Side-chain substitutions in a minibinder against FliT

The target is the flagellar protein FliT from Pseudomonadota.

Target sequence: MIFATDNNGAIMKLYAAIANQSQVMLDSAKAGNWDELCAAEEQCSKLIHELQAIKEAQQTELNEKERSQHIGYLKKILADDAAIRDITEPRLKQLEEFLRAANNSQKLSNSYGSN

Starting binder sequence: NNKRIIIIIVITPSGEIYIIIATIDADDPDDDDDNEIVRLAAERKAELIAIKNNGGQRIYIYQ

Backbone model:
């Protein structure tokens, strides 16, 4: 195992990879390609786990350019998450409503609460 | 004390149980958008597990 000497570079590459997978997730959600969406989410989660591991092992502060890039990636990732949720939440509700109608089950009733 | 654990349990219509665990640094969770990404990723994984399994009850435990 080669010991990495540029942890800030590895972190920036991981942010870029997470942002790329976040975009793949959003594109997959817009296309209604649920299998691709789930696959991209699994990759995104793996990358986030790797990012956490590197950040736990390092205490180096980012320089000015790296901070700007970091903020840019975070903003994009958060915006993509919100857009993905706008698509996936109605889909989940649709599936739960279908199951409720088919079975007269209480599952969707529990999700909607008292309203 | 300064670590927060996010546990999300998804119970599928078939009765399968998935447990998603994420840990964030709670020193100042509002200062760090990275903590927000970790939290949102855990929630998103739970949603997609439910969608993939045609529904699911999600139980959120934040410690």
């Amino acid at each position: 195992m080669i010991f990495a000497t540029d942890n800030n570079g590895a972190i920036m590459k991981l942010y870029a990879a997470i942002a790329n997978q976040s975009q793949v997730m959003l594109d997959s959600a817009k296309a209604g390609n649920w299998d691709e969406l789930c696959a991209a989410e699994e990759q995104c989660s793996k990358l986030i786990h790797e990012l956490q591991a590197i950040k736990e092992a390092q205490q180096t502060e980012l320089n000015e350019k790296e901070r700007s890039q970091h903020i840019g990636y975070l903003k994009k990732i958060l915006a993509d998450d919100a857009a993905i949720r706008d698509i996936t939440e109605p889909r989940l509700k649709q599936l739960e409503e279908f199951l409720r109608a088919a079975n007269n089950s209480q599952k969707l009733s529990n999700s909607y609460g008292s309203n | 004390n300064n670590k927060r654990i996010i546990i999300i349990i998804v119970i599928t219509p078939s009765g399968e149980i998935y447990i998603i665990i994420a840990t964030i640094d709670a020193d100042d969770p509002d200062d760090d958008d990275d903590n927000e990404i970790v939290r949102l990723a855990a929630e998103r994984k739970a949603e997609l597990i439910a969608i993939k399994n045609n529904g699911g009850q999600r139980i959120y435990i934040y410690q």

All structures and effects described here come from computational prediction, and none has been measured in a laboratory.

The first variant applies V38T and I51M to the starting binder, the initial parent. Both sites are on the binder's helix, where Val38 rests against target Gln52 and Ile51 fits among target Thr88, Arg91, Leu92 and Leu95. Predicted affinity falls sharply, and the variant cannot be placed reliably on FliT. An added hydroxyl or a longer, more flexible side chain could each disturb nonpolar packing.

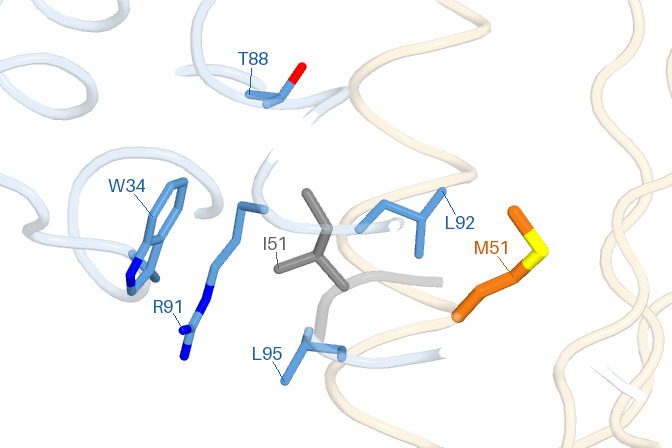
I51M overlaid on the parent's pose near target Trp34, Thr88, Arg91, Leu92 and Leu95, with the old side chain gray, the new one orange and target residues blue. Each close-up shows one of several predicted models, with close polar atoms joined by dashes; some don't hold up in repeat predictions, and the text doesn't count them.

N54G alters a binder loop residue that grazes target Leu95, while R58I replaces a third-strand arginine lying against target Leu92. The modelled interaction gets stronger, and this variant becomes the parent. Neither new residue makes much contact, but binder Ile51 now reaches target Trp34. Trimming the two polar side chains may let the helix settle into this hydrophobic patch.

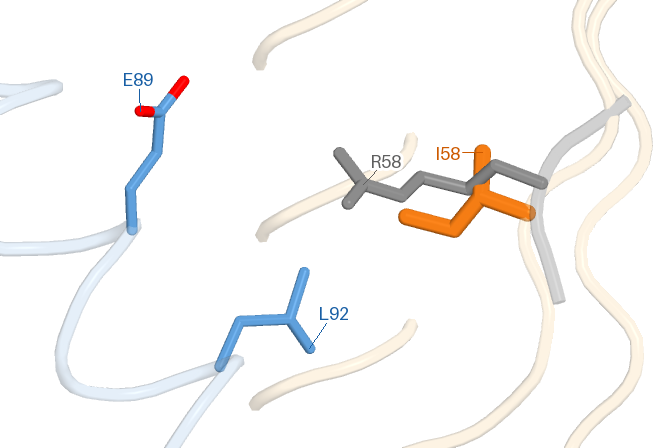
R58I beside target Glu89 and Leu92.

L48P and K52D change the helix where binder Leu48 meets target Leu37, Cys38 and Glu41, and binder Lys52 touches the same cysteine. The pair is predicted to be strongly deleterious. No dependable bound arrangement emerges. Proline probably distorts the helix, and aspartate may be unwelcome near an acidic stretch of FliT.

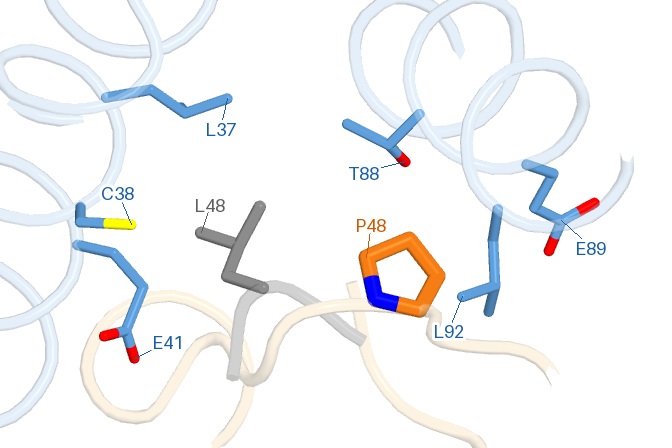
L48P superimposed on the parent's pose, facing target Leu37, Cys38, Glu41 and Thr88.

A41Y and A50Y enlarge two alanines of the binder helix, the first just within reach of target Glu41 and Ile48, the second of target Leu92. Predicted affinity is much lower. Binder Tyr41 presses against target Cys44 and Ile48, binder Tyr50 meets target Leu92 and Leu95, and the whole binder moves. At least one ring probably needs more room than the original fit allows.

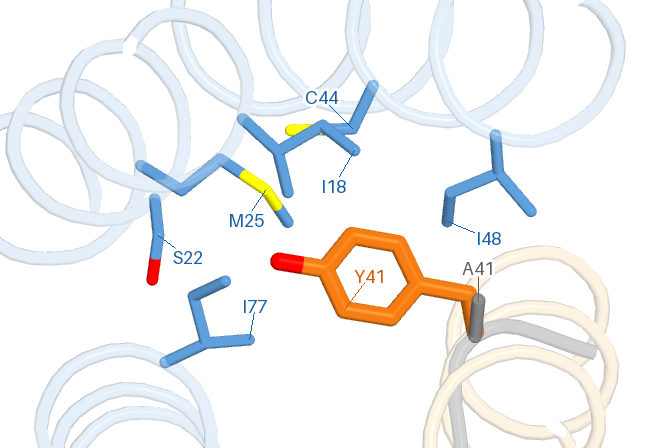
A41Y among target Ile18, Ser22, Met25, Cys44, Ile48 and Ile77.

I17P, in the binder's second strand, and N35D, in its helix, replace residues with no lasting hold on FliT. The combination is predicted to be neutral, and the parent is retained. The new side chains also stay clear of the target, which may explain the tolerance despite a few contact changes elsewhere.

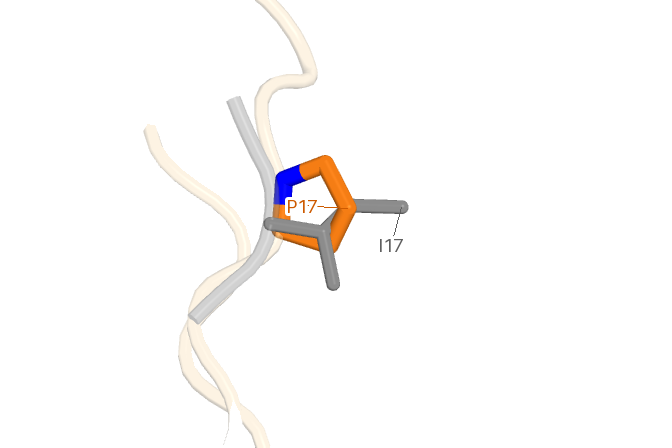
I17P, with no target residue near enough to show.

D33Y replaces a helix aspartate touching target Leu74, and I51L reshapes the side chain held among target Trp34, Thr88, Arg91, Leu92 and Leu95. This variant is predicted to bind worse. Binder Tyr33 adds target Leu78, but binder Leu51 loses target Trp34 and Leu95. Since leucine and isoleucine are the same size, the lost contacts suggest that branching matters here, although the tyrosine may share the blame.

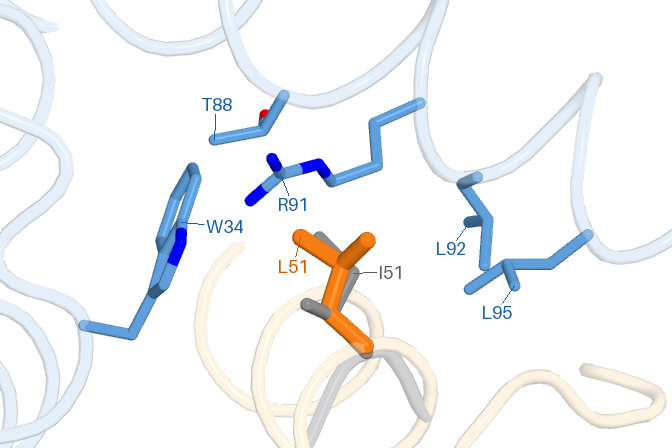
I51L with target Trp34, Thr88, Arg91, Leu92 and Leu95.

D34F and L40V both lie in the helix. Binder Asp34 hydrogen-bonds to target Tyr15 and His70 and forms a salt bridge with target Lys55, while binder Leu40 leans on target Asp81. Predicted affinity rises, and both substitutions are carried forward. Binder Phe34 lies against target Tyr15, Leu51, Gln52 and Lys55, and binder Val40 keeps the Asp81 contact while its backbone hydrogen-bonds to target Arg85. Burying an aromatic ring plausibly outweighs the lost polar bonds, which must compete with water.

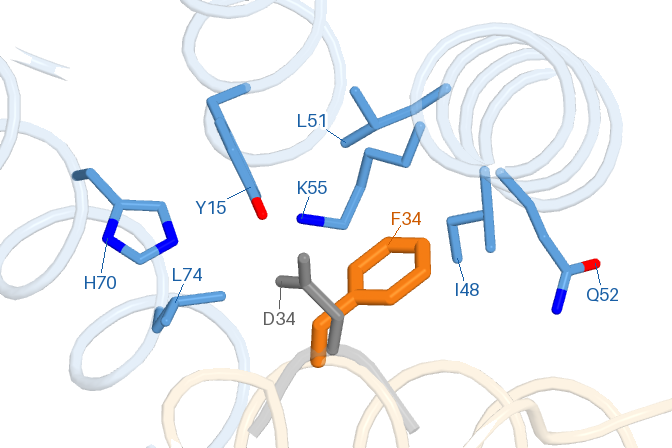
D34F surrounded by target Tyr15, Leu51, Gln52, Lys55 and His70.

F34V and V40Q revisit these positions, removing the ring beside target Tyr15 and the valine against target Asp81. The modelled interaction gets weaker. Binder Gln40 preserves its predecessor's contacts, whereas binder Val34 reaches only target Leu51 and Lys55. Valine seems too short to cover the surface that phenylalanine occupies.

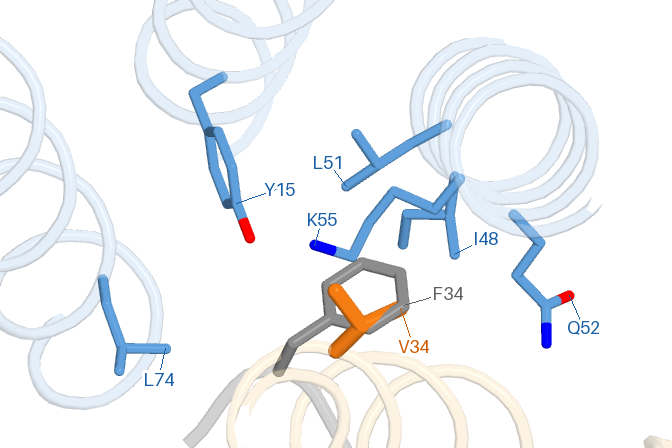
F34V near target Tyr15, Leu51, Gln52 and Lys55.

T23N changes a second-strand residue whose backbone hydrogen-bonds to target Gln52, and L48N changes the helix leucine against target Leu37 and Glu41. Predicted affinity is lower. The backbone bond survives, but binder Asn48 now touches target Leu37 and Cys38, and binder Ile51 loses target Leu95. A likely cost is stripping water from an amide to set it against nonpolar neighbours.

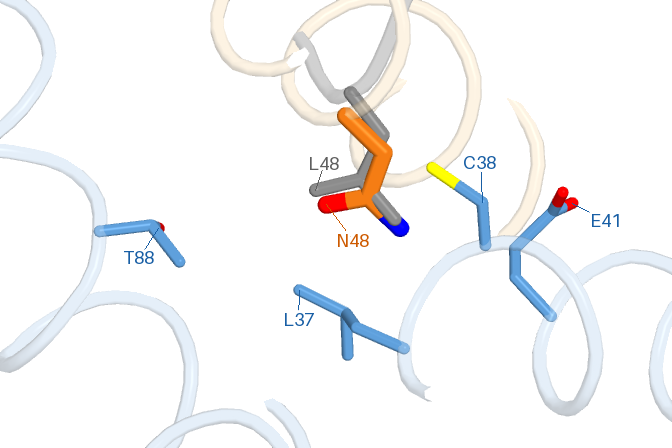
L48N opposite target Leu37, Cys38, Glu41 and Thr88.

V38A shortens a helix valine that now only brushes target Ile48 and Gln52, and G54N restores the loop asparagine near target Leu95 and Leu99. The variant is predicted to bind far worse, with no trustworthy placement on FliT. Such light contacts do not explain so large a loss. The starting binder accommodates Asn54, which casts some suspicion on V38A without isolating it.

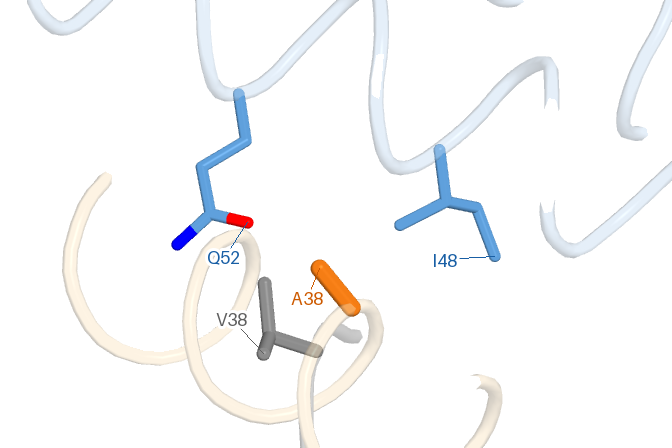
V38A next to target Ile48 and Gln52.

P13Y replaces a binder loop proline resting on target Leu99, and I51W replaces the isoleucine in the patch around target Trp34 and Leu92. The modelled interaction gets much weaker. Binder Tyr13 keeps the loop's contact, but binder Trp51 gives up target Thr88, Arg91 and Leu95. The rigid indole is probably too large to seat there.

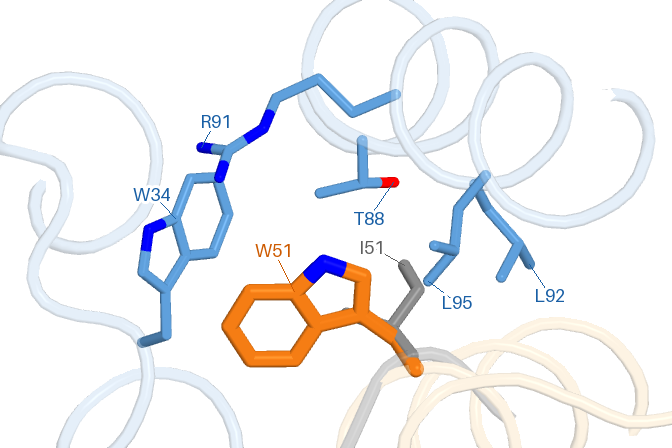
I51W beside target Trp34, Thr88, Arg91, Leu92 and Leu95.

V40Y and R44H alter adjacent helical turns. Binder Val40 contacts target Asp81 and Arg85, while binder Arg44 lies along target Met25 and pairs with target Asp81. Predicted affinity falls steeply, leaving the bound geometry uncertain. Histidine, shorter and mostly uncharged, is unlikely to sustain the salt bridge, and tyrosine may add crowding.

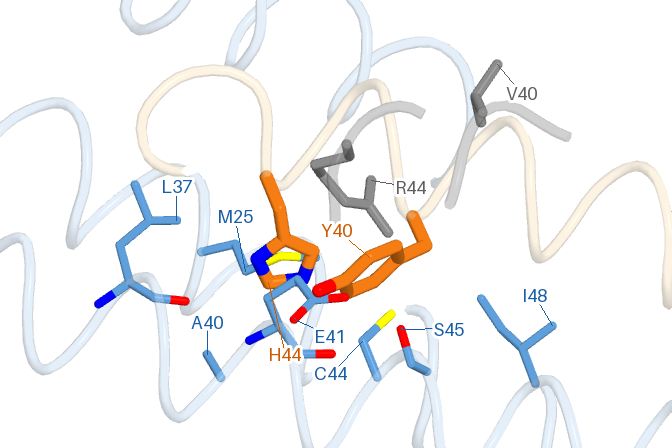
V40Y and R44H overlaid on the parent's pose, near target Met25, Leu37, Glu41, Cys44 and Ile48.

V40L returns leucine to the position against target Asp81. Its companion, E47R, reverses the charge of a helix glutamate that pairs with target Arg85 and touches target Leu92 and the like-charged Glu89. Together they are predicted to be beneficial, giving a new parent. Binder Leu40 stays against target Asp81, and binder Arg47 stretches across target Arg85, Thr88, Glu89 and Leu92, hydrogen-bonding to the threonine. Broader packing and relief of acidic repulsion may compensate for the salt bridges to target Arg85 lost at binder positions 43 and 47.

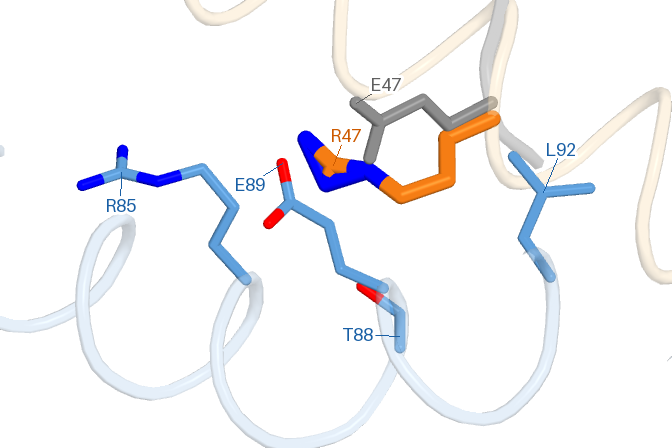
E47R alongside target Arg85, Thr88, Glu89 and Leu92.

F34Y adds a hydroxyl to the ring nestled among target Tyr15, Ile48, Leu51, Gln52 and Lys55, and K45Y replaces a helix lysine paired with target Glu41. Predicted affinity is far lower. Binder Tyr34 retains only target Leu51 and Lys55, while binder Tyr45 touches target Glu41 and Glu42 without offering a positive charge. Both a poorly accommodated hydroxyl and the missing lysine could contribute.

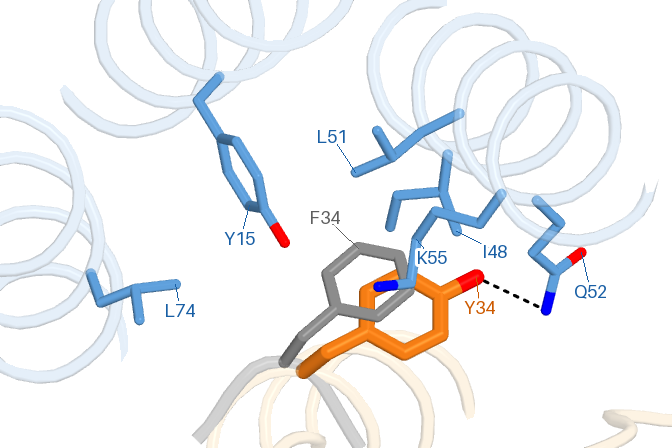
F34Y among target Tyr15, Ile48, Leu51, Gln52 and Lys55.

L40R puts a charge on the position touching target Asp81, and R47E removes the arginine spanning target Arg85, Thr88, Glu89 and Leu92. Predicted affinity is essentially unchanged, so the parent stays. Binder Glu47 touches only target Leu92, but binder Arg40 forms a salt bridge with target Asp81, albeit close to the positive target Arg85. Gains and losses may cancel.

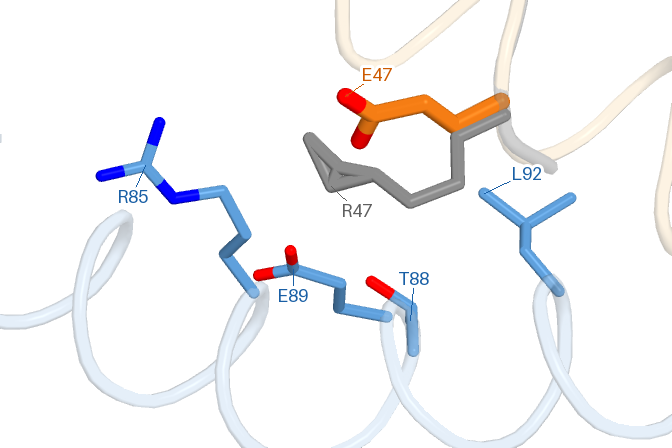
R47E with target Arg85, Thr88, Glu89 and Leu92.

K45A removes the lysine paired with target Glu41, and I51E puts an acid in place of the isoleucine against target Trp34, Leu92 and Leu95. The result is predicted to bind much worse, and no clear docking arrangement is found. Burying a carboxylate among hydrophobic groups is probably costly, and the lost ion pair may add to the penalty.

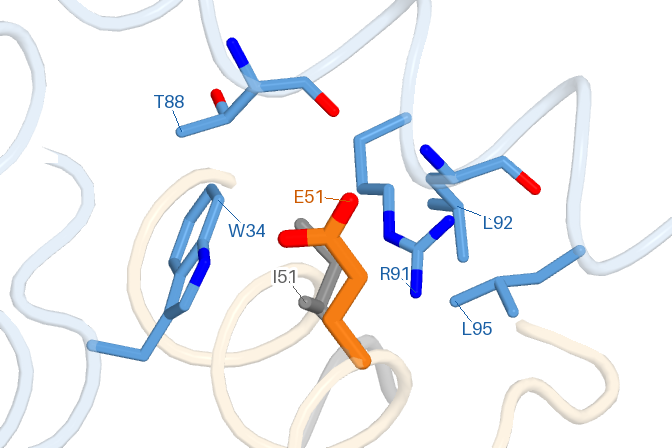
I51E placed on the parent's pose amid target Trp34, Thr88, Arg91, Leu92 and Leu95.

D33V replaces the aspartate against target Leu74 and Leu78, while L48R replaces the leucine contacting target Leu37, Cys38, Glu41 and Thr88. The modelled interaction gets far weaker. Binder Val33 keeps only target Leu74. Binder Arg48 forms salt bridges with target Glu41 and Glu42 but leaves target Leu37 and Thr88, suggesting that the new charge pairs cannot make up for the lost packing.

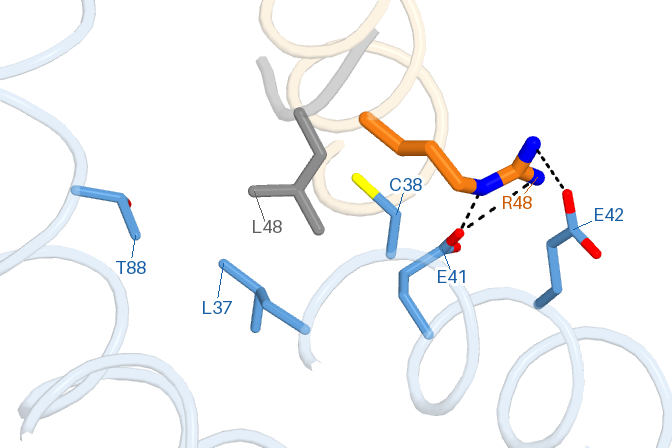
L48R near target Leu37, Cys38, Glu41, Glu42 and Thr88.

F34K accompanies L48R in another variant, exchanging both the ring beside target Tyr15 and the leucine beside target Leu37 for positive side chains. Predicted affinity falls a long way. Binder Lys34 touches only target Gln52, and although binder Arg48 pairs with target Glu41, the binder shifts and loses its salt bridges to target Lys55 and Glu56. The two hydrophobic residues probably help hold the helix in register.

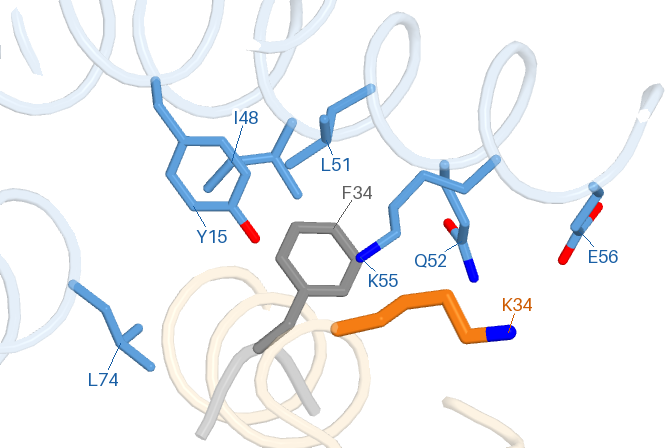
F34K with target Tyr15, Leu51, Gln52, Lys55 and Glu56.

I7T, in the binder's first strand, and S14K, in a loop, change residues that make no persistent contact with FliT. The modelled interaction stays about as strong, and the parent is kept. Neither new residue engages the target, so their location probably accounts for the lack of effect.

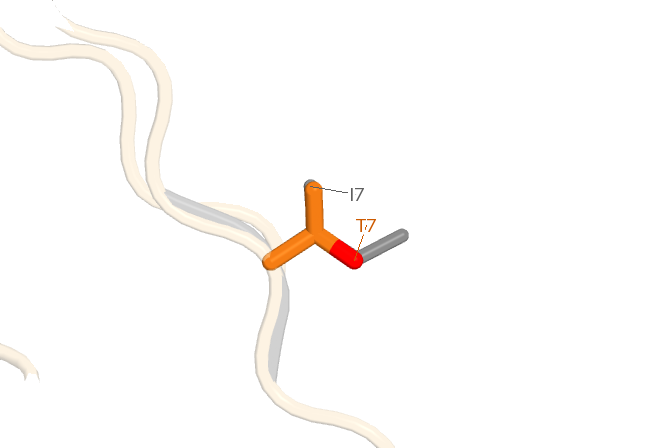
I7T, with no target residue within drawing range.

The best design overall is the parent formed by V40L and E47R. It differs from the start by D34F, E47R, N54G and R58I, has a confidently modelled interface, and is predicted to bind far better than the starting binder.

Final binder sequence: NNKRIIIIIVITPSGEIYIIIATIDADDPDDDDFNEIVRLAAERKARLIAIKNGGGQIIYIYQ

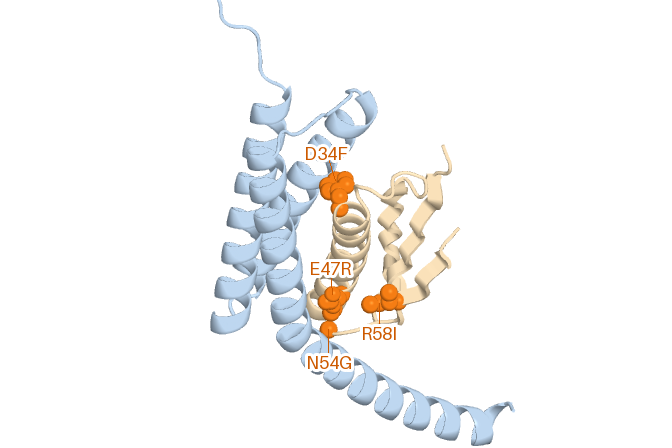
The final complex, with FliT pale blue, the binder pale orange and the side chains that differ from the start as orange spheres.

Against FliT, the predictions favor a helix with closely fitted hydrophobic side chains, although the paired substitutions make each individual preference an inference. Binder position 34 is best served by phenylalanine against target Tyr15, Ile48 and Leu51, position 48 by leucine against target Leu37 and Cys38, and position 51 by isoleucine among target Trp34, Leu92 and Leu95. Binder Ile37, never varied, adds packing against target Ile48, Leu74, Ile77 and Leu78.

Between these anchors, the favored designs carry long positive side chains, with binder Arg44 paired to target Asp81 and binder Lys45 to target Glu41. Binder positions 40 and 47 allow more choice, since Leu40 with Arg47 and Arg40 with Glu47 fare alike. The predictions also favor the binder's Gly54 and Ile58 together, along with keeping its Val38 and its small Ala41 and Ala50. They argue against proline within the helix, bulky rings at those alanines, and polar, charged or differently shaped residues at the three anchors, even when the replacement offers a new salt bridge.